Target, a hemerythrin domain-containing protein from Azonexaceae (possibly a single domain of it): MKPLSAALPIKRGGVMKQQDFTRWESSYSVGNWVLDNQHKVILSLCKDAIESVPYGSQGAAAHFHVIRNELIHCVEDHCGTEETLLRHCRYPLLEIHREEHSEFQIRLTKFLAAAESGKIKQADLDHFLSQWWFEHILSSDKKFAGSIHRVR

Starting binder, a 64-residue minibinder: NLEDKRAKDLTLDELNELRRQRIIARAKNKADLYEMLKDSGGVSAQEAADVRRQVDRSVEEYRQ

Backbone model:
Amino acid sequence: MKPLSAALPIKRGGVMKQQDFTRWESSYSVGNWVLDNQHKVILSLCKDAIESVPYGSQGAAAHFHVIRNELIHCVEDHCGTEETLLRHCRYPLLEIHREEHSEFQIRLTKFLAAAESGKIKQADLDHFLSQWWFEHILSSDKKFAGSIHRVR
Amino acid sequence: NLEDKRAKDLTLDELNELRRQRIIARAKNKADLYEMLKDSGGVSAQEAADVRRQVDRSVEEYRQ
């Protein structure tokens, strides 16, 4: 019926603690405290956005609008910071990394607009941000961690 | 502290104050990155100083 549900299987019996990707874990670190601090702020904003998805109230939409713009701006600034650091370190996959950043920023903006207008639900935004976060960390940012160790 | 509250429970004014604090923090983080790059030999002292001046101007604009 709903094969497009991209959510990971979640057990639904009894009392279960939900995974909260927005809670910082040491395994998220890329070994640079400036980037790690930016990642922590982005996770906090992801949590804020998920919790603030509006229910059609004009006041709720105004709150979400501020939060979504902050998330977009923080991600844009973070991407620029990473690219600056990677250029300095002569990271060989920099241009691929920049393309991944551009693609994520476009998708993020579209999902946040859809959430603001009521076209997607809180759970859909949660799933998108979770998948985006792990793809960003596991497939892109961890690749460069060895290349930036000398910058402290 | 505003960061200890859920964003949906903040007034719009409180949310905008938190936004202002984040803008300032982002600017300061950028300056810290360039200091690290200078210390590692990746950018010149002049380039890091230019970034610091730019950050200081941005922070002054948001301090109101």
């Amino acid at each position: 019926m709903k094969p497009l549900s991209a959510a990971l299987p979640i057990k639904r019996g009894g009392v279960m603690k939900q995974q909260d990707f927005t809670r910082w874990e040491s395994s998220y670190s890329v070994g640079n405290w400036v980037l790690d601090n930016q990642h922590k702020v982005i996770l906090s904003l992801c949590k804020d956005a998920i919790e603030s998805v509006p229910y059609g109230s004009q006041g709720a939409a105004a709150h979400f609008h501020v939060i979504r713009n902050e998330l977009i701006h923080c991600v844009e600034d973070h991407c620029g910071t990473e690219e600056t650091l990677l250029r300095h370190c002569r990271y060989p996959l920099l241009e691929i990394h920049r393309e991944e950043h551009s693609e994520f920023q476009i998708r993020l903006t579209k999902f946040l607009a859809a959430a603001e207008s009521g076209k997607i639900k809180q759970a859909d935004l949660d799933h998108f941000l979770s998948q985006w976060w792990f793809e960003h960390i596991l497939s892109s940012d961890k690749k460069f961690a060895g290349s930036i160790h000398r910058v402290r | 502290n505003l960061e200890d509250k859920r964003a949906k429970d903040l007034t719009l004014d409180e949310l905008n104050e938190l936004r202002r604090q984040r803008i300032i923090a982002r600017a300061k983080n950028k300056a810290d990155l360039y200091e690290m790059l200078k210390d590692s030999g990746g950018v010149s002292a002049q380039e890091a100083a230019d970034v610091r001046r730019q950050v200081d101007r941005s922070v002054e604009e948001y301090r109101q």

The site is a mostly helical surface of the target, with acidic residues such as Asp48, Glu70 and Asp77 and nonpolar ones such as Val34, Val66 and Leu85. The binder meets it with its first helix and the flanking loops. All structures and binding changes here are computed, and none has been checked by measurement. Each step mutates the running best binder and is judged against it.

## Step 1

Problem: What do K8R, in the binder's opening loop, and R19N, in its first helix, do?

Solution: The pair is predicted to be tolerated, with little change, and the starting design remains the running best. Arg8, like the lysine before it, only grazes the target. Asn19 still lies against target Glu70 but cannot keep arginine's salt bridge. Binder Arg22 moves against that glutamate, which may compensate.

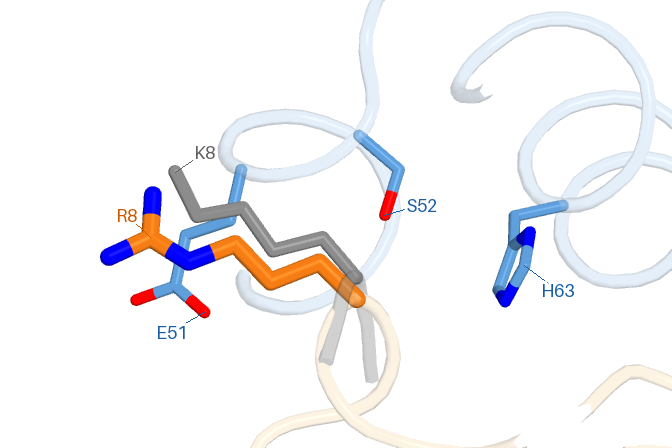
K8R near target Glu51, Ser52 and His63, with the old side chain gray, the new one orange and target residues blue. These views use one predicted model apiece and draw its polar contacts as dashes; only those that persist from model to model count as bonds in the text.

## Step 2

Problem: How do L12T and L33Y, both in the first helix, affect the design?

Solution: They are expected to hurt and are dropped. Tyr33 adds target Val34 and Thr84 to leucine's contacts with Thr81 and Leu85, but the smaller Thr12 nearly loses target His63. Binder Arg6, Arg19 and Arg26 also lose salt bridges, which may outweigh the extra packing. Neither mutation can be blamed alone.

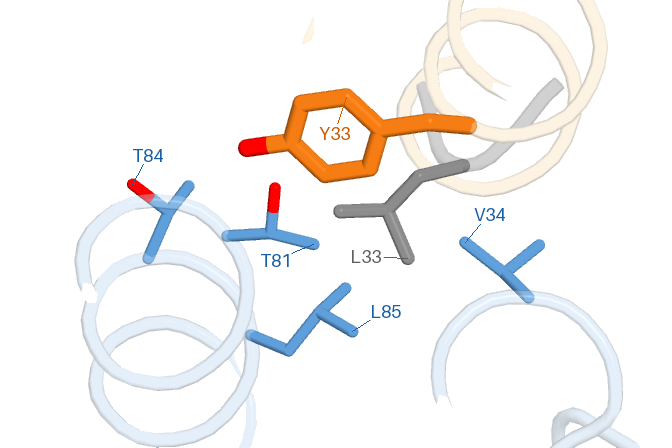
L33Y beside target Val34, Thr81, Thr84 and Leu85.

## Step 3

Problem: What follows from L10M in the opening loop and L33F in the first helix?

Solution: Predicted affinity increases, and both mutations enter the running best. Phe33 spans target Val34, Thr81, Thr84 and Leu85, where leucine reached only two of them. Its ring plausibly suits this methyl-rich patch, with no tyrosine hydroxyl to accommodate. Met10 keeps the backbone hydrogen bond to target His63, while binder Arg22 takes over Arg19's salt bridge to target Glu70. Phe33 is the likelier contributor, though it is not tested alone.

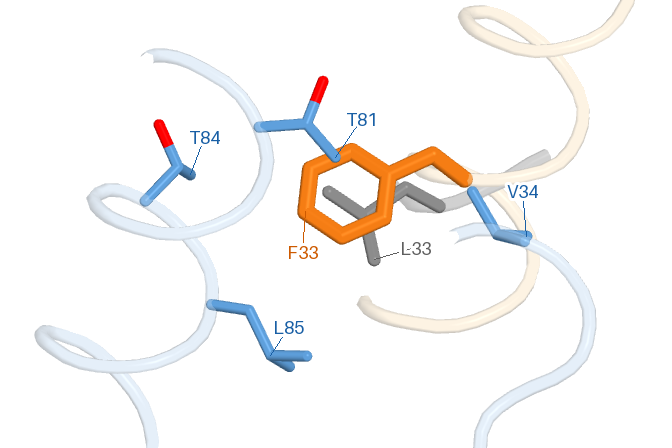
L33F beside target Val34, Thr81, Thr84 and Leu85.

## Step 4

Problem: What happens with L12E and S40A, at opposite ends of the first helix?

Solution: The predicted effect is negative, so neither is kept. Leu12 rests on target Ala62 and His63, whereas the charged Glu12 finds no steady partner. Nearby, binder Met10 loses its hydrogen bond and Leu15 loses target Val66 and Ile67, suggesting that this end loosens. Position 40 makes only glancing contact as either serine or alanine.

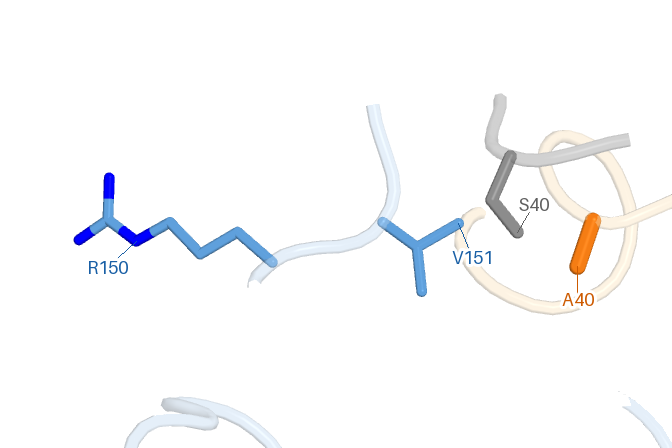
S40A near target Arg150 and Val151.

## Step 5

Problem: How does the binder respond to R6K in the opening loop and R26P midway along the first helix?

Solution: Predicted affinity decreases sharply, and the running best stands. Arg26 forms salt bridges with target Glu70 and Asp77 and lies against Cys74, while Pro26 merely brushes Val41. Proline also lacks the backbone NH that a helix needs, which may explain why the binder shifts. Lys6 touches target Glu51 without arginine's salt bridge.

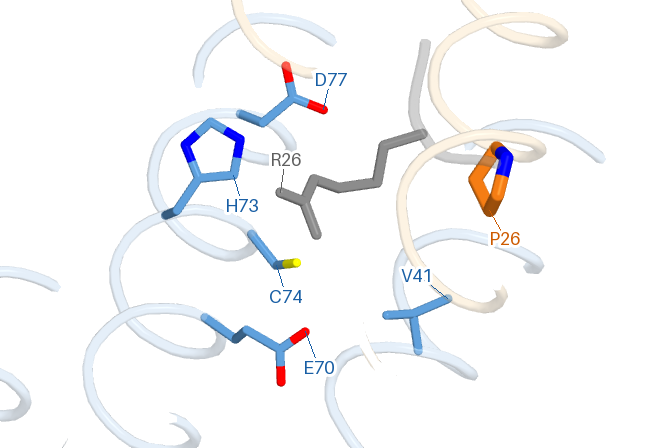
R26P with target Val41, Glu70, His73, Cys74 and Asp77.

## Step 6

Problem: What is the effect of D39N in the first helix and V55H in the second?

Solution: The pair is computed to be strongly unfavorable and is discarded. Neither position holds a steady target contact before or after, so direct contacts do not explain the result. Elsewhere, some contacts form and others break, including binder Phe33's with target Thr84. An effect on the binder's own fold is possible.

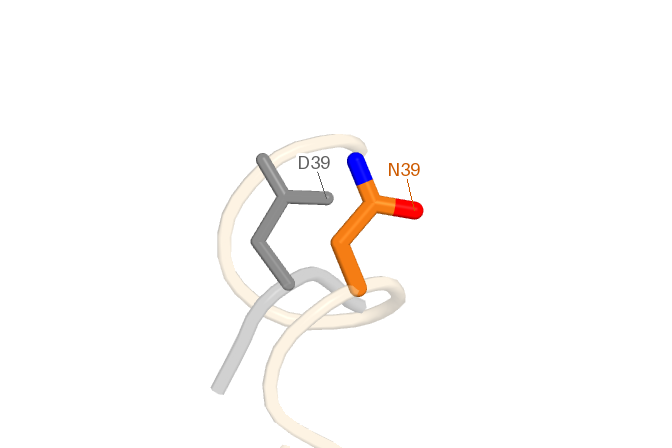
D39N, with the old binder overlaid on the new pose and no target residue close enough to draw.

## Step 7

Problem: What do Q54M and S58I do in the second helix?

Solution: Predicted affinity is essentially unchanged, and the running best stays. Both positions trade polar side chains for nonpolar ones, but neither steadily touches the target in either form, so the added hydrophobic surface has no partner there.

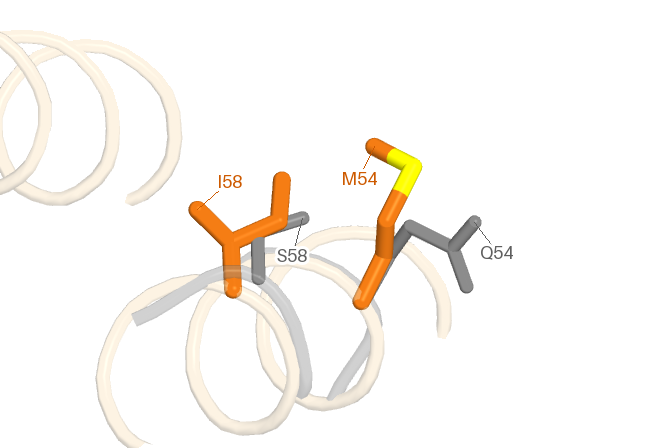
Q54M and S58I, with no target residue near enough to show.

## Step 8

Problem: How does the design fare with R26H and F33L in the first helix?

Solution: These mutations are predicted to be severely damaging and are not retained. His26 touches target Gln38 and Asp77, but this shorter, mostly neutral residue makes neither of arginine's salt bridges. Leu33 keeps target Val34 and Leu85 while losing Thr81 and Thr84. Charge pairing and packing both shrink, and their shares of the loss cannot be separated.

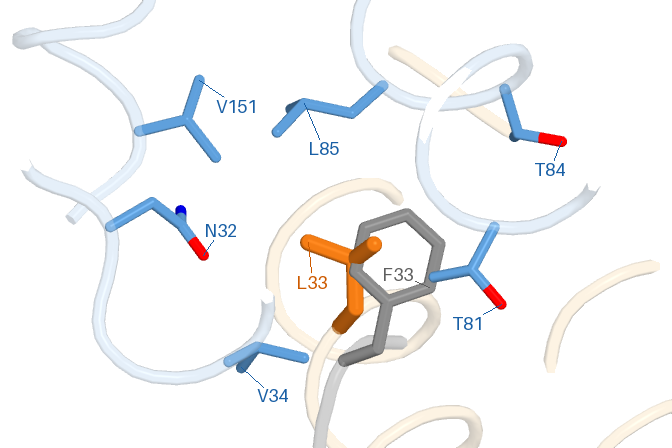
F33L among target Asn32, Val34, Thr81, Thr84, Leu85 and Val151.

## Step 9

Problem: What results from M10L in the opening loop and L12E just beyond it?

Solution: The computed effect is about neutral, so the running best keeps Met10 and Leu12. Leu10 makes the same backbone hydrogen bond to target His63, which apparently does not need methionine. Glu12 gives up leucine's packing on target Ala62 and His63, though new hydrogen bonds from binder Ala7 and Asn29 may offset this. Glu12 alone therefore need not account for step 4.

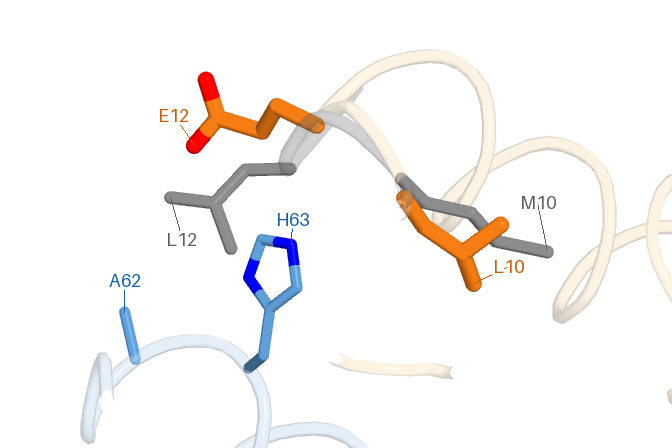
L12E and M10L near target Ala62 and His63.

## Step 10

Problem: What do N16F and A25G, both in the first helix, change?

Solution: They are expected to help, and both join the running best. Asn16 hardly reaches target Val66, but Phe16 settles against it, a reasonable match of nonpolar surfaces. Position 25 has no steady target contact either way. Hydrogen bonds also form from binder Ala7's backbone to target Glu51 and from binder Asn29 to target Val34's backbone. These appeared in step 9 without a gain, which points tentatively to Phe16.

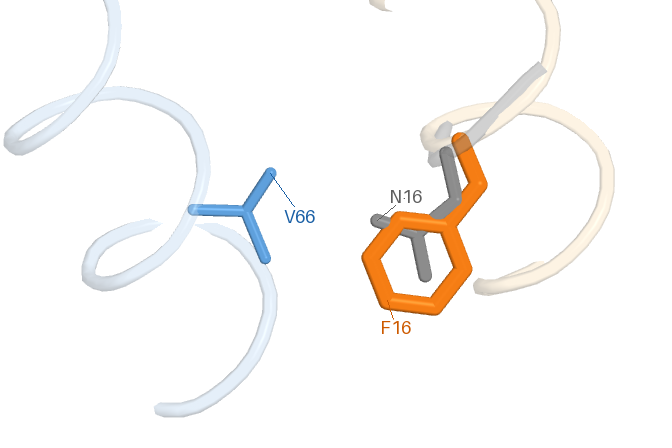
N16F beside target Val66.

## Step 11

Problem: What comes of S40D at the end of the first helix and Q54M in the second?

Solution: The predicted effect is strongly negative, and both are dropped. Asp40 keeps serine's hydrogen bond to target His88 and contact with Val151, and even adds a salt bridge to Arg150. Farther away, binder Arg6 and Ala7 lose contacts with target Glu51. Met54 makes no steady contact and was tolerated in step 7, so Asp40 is the likelier cause, although its own contacts do not show why.

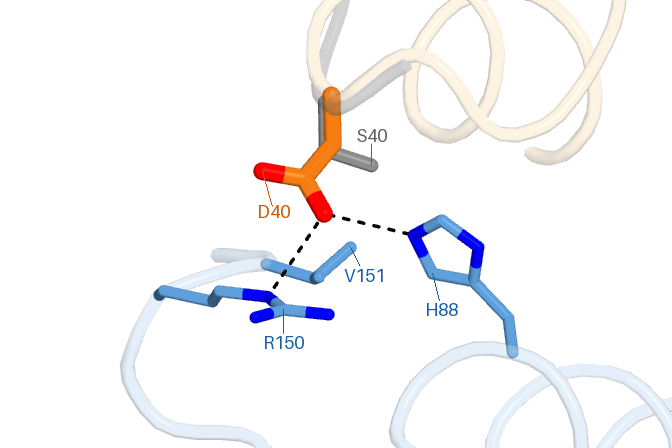
S40D with target His88, Arg150 and Val151.

## Step 12

Problem: How do A7G in the opening loop and L12N in the first helix turn out?

Solution: Predicted affinity decreases steeply, leaving the running best in place. Ala7 lies against target Asp48 and hydrogen-bonds through its backbone to Glu51. Gly7 keeps neither contact, perhaps because it lacks the methyl group and makes the loop more flexible. Asn12 swaps packing on target Ala62 and His63 for a hydrogen bond to His63, and binder Phe16 leaves target Val66.

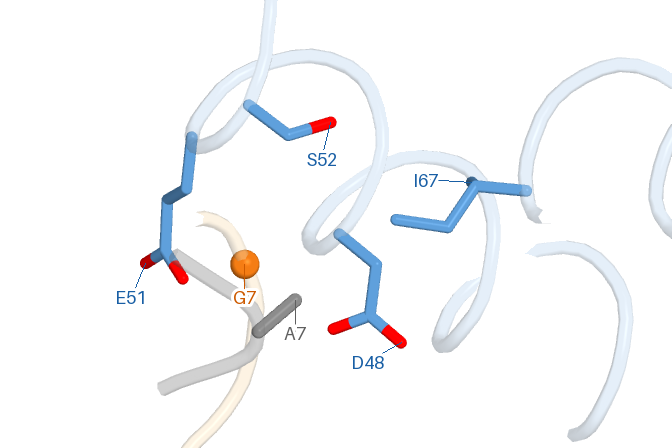
A7G near target Asp48, Glu51, Ser52 and Ile67.

## Step 13

Problem: What is the outcome of R19F and N29R in the first helix?

Solution: The pair is expected to hurt badly and is set aside. Phe19 extends arginine's contact with target Glu70 to Leu45, Val66 and Ile67, but binder Arg22 loses Leu45, possibly crowded out. Arg29 rests on target Trp33, giving up asparagine's packing and hydrogen bond at Val34. Binder Arg6 also comes close to the like-charged target Lys47. The broader nonpolar contact does not appear to cover these costs.

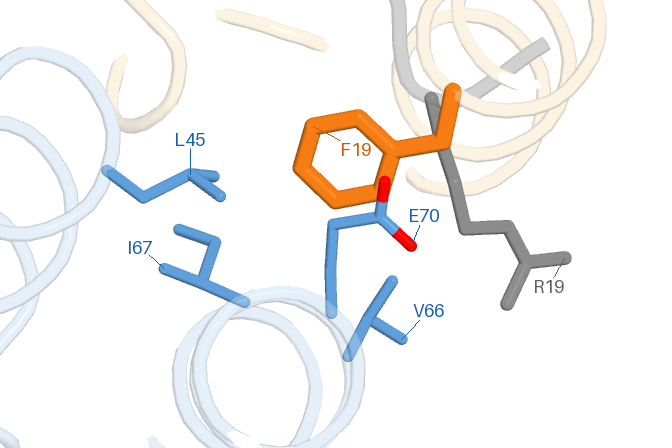
R19F among target Leu45, Val66, Ile67 and Glu70.

## Step 14

Problem: What happens when the first helix takes N29Y and L37N?

Solution: The combination is computed to be highly unfavorable and is not kept. The binder can no longer be placed reliably, so its new contacts are unknown. In the running best, Asn29 hydrogen-bonds to target Val34's backbone and Leu37 lies against target His88. A bulky ring at the first position or a polar amide at the second could disturb that fit.

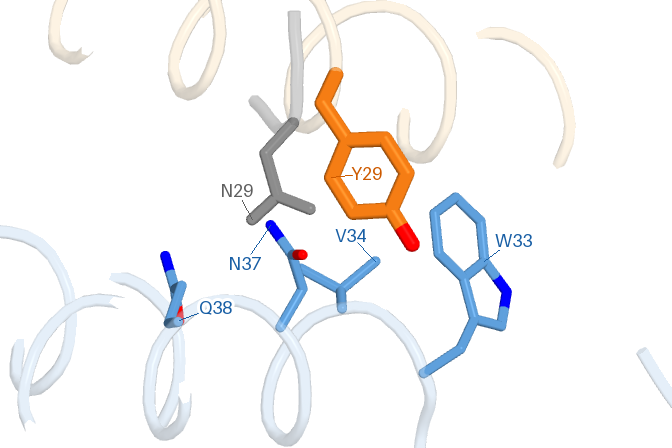
N29Y near target Trp33, Val34, Asn37 and Gln38.

## Step 15

Problem: What do R19Q and M36L, in the first helix, do to the complex?

Solution: They are predicted to be very damaging, and the running best holds. The binder adopts another pose, carrying position 19 from target Glu70 over to Val34, Gln38 and Thr81. Met36 nestles among target Asn32, Trp33, Val34, Val151 and Arg152, whereas Leu36 has no steady contact. Since position 19 tolerated asparagine in step 1, the loss of methionine's long, flexible chain is the more plausible cause.

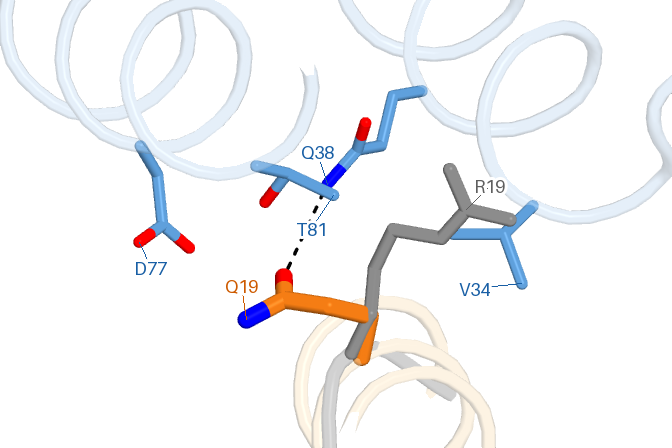
R19Q with target Val34, Gln38, Asp77 and Thr81, and the old binder overlaid on the new pose.

## Step 16

Problem: How do N29E and S40Y in the first helix affect predicted binding?

Solution: Predicted affinity decreases, and neither is carried forward. Glu29 still touches target Val34, but its hydrogen bond goes to Gln38, perhaps because a carboxylate cannot donate one as asparagine does. The larger Tyr40 trades target His88 and Val151 for a hydrogen bond to Asn32 and packing on Cys89, His149 and Arg150. Binder Met36 loses target Trp33, and binder Arg22 loses its salt bridge to target Glu70.

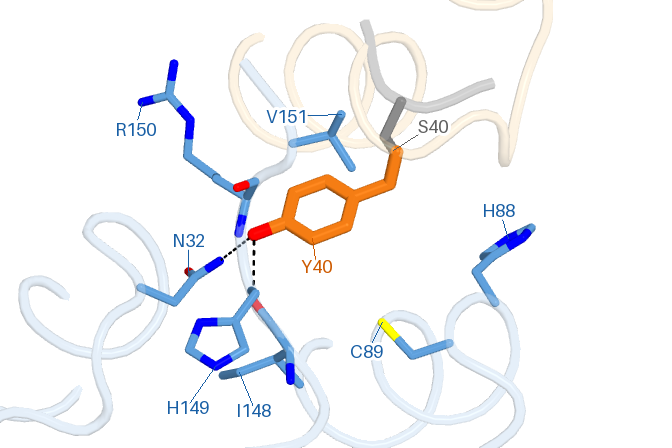
S40Y among target Asn32, His88, Cys89, Ile148, His149, Arg150 and Val151.

## Step 17

Problem: What follows from L15D and R22K in the first helix?

Solution: The predicted effect is severely negative, and both are discarded. No dependable pose emerges, so only the old contacts offer clues. Leu15 sits on target His63, Val66 and Ile67, a largely nonpolar patch where aspartate's charge would probably be costly. Arg22 pairs with target Asp48 and Glu70, hydrogen-bonds to Ser44 and touches Leu45. Lysine keeps the charge but may be unable to reach so many partners.

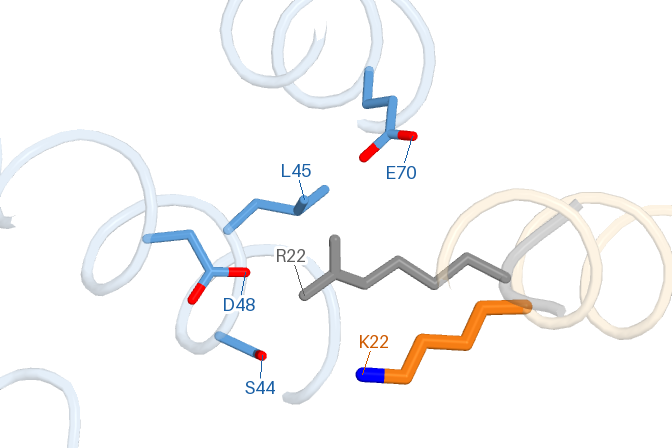
R22K near target Ser44, Leu45, Asp48 and Glu70.

## The resulting design

The overall best comes from step 10 and carries L10M, N16F, A25G and L33F. It is predicted to bind better than the starting design, with a confidently modelled interface.

Final sequence: NLEDKRAKDMTLDELFELRRQRIIGRAKNKADFYEMLKDSGGVSAQEAADVRRQVDRSVEEYRQ

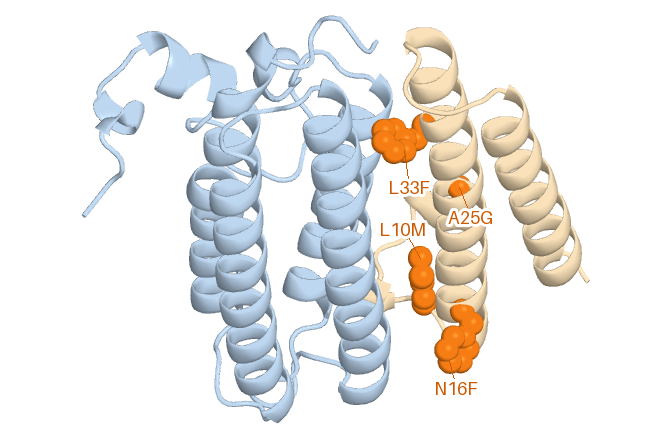
The final complex, with the target pale blue, the binder pale orange and side chains that differ from the start as orange spheres.

## What this target wants

The predictions favor a helix with a positive center and nonpolar groups on either side, though paired mutations make each assignment an inference. Binder Arg22 and Arg26 meet the target's acidic middle, around Asp48 and Glu70. On one side, binder Leu15 and Phe16 cover the patch around target Val66. On the other, binder Phe33 spans target Val34, Thr81, Thr84 and Leu85, Met36 fits beside target Trp33 and Val151, and Leu37 meets target His88.

Small binder residues are favored at the supporting positions: Ala7 by target Asp48 and Glu51, Asn29 at target Val34's backbone, and Ser40 at target His88. Binder positions 8, 10, 54 and 58 look more forgiving, and positions 12 and 19 each tolerate a polar residue in one setting.

The predictions argue against replacing the central arginines, putting proline in the helix or glycine at position 7, placing charge on the nonpolar patches, shortening Met36, and adding bulk or charge at positions 29 and 40. Above all, they favor added packing that leaves the existing network of contacts largely intact.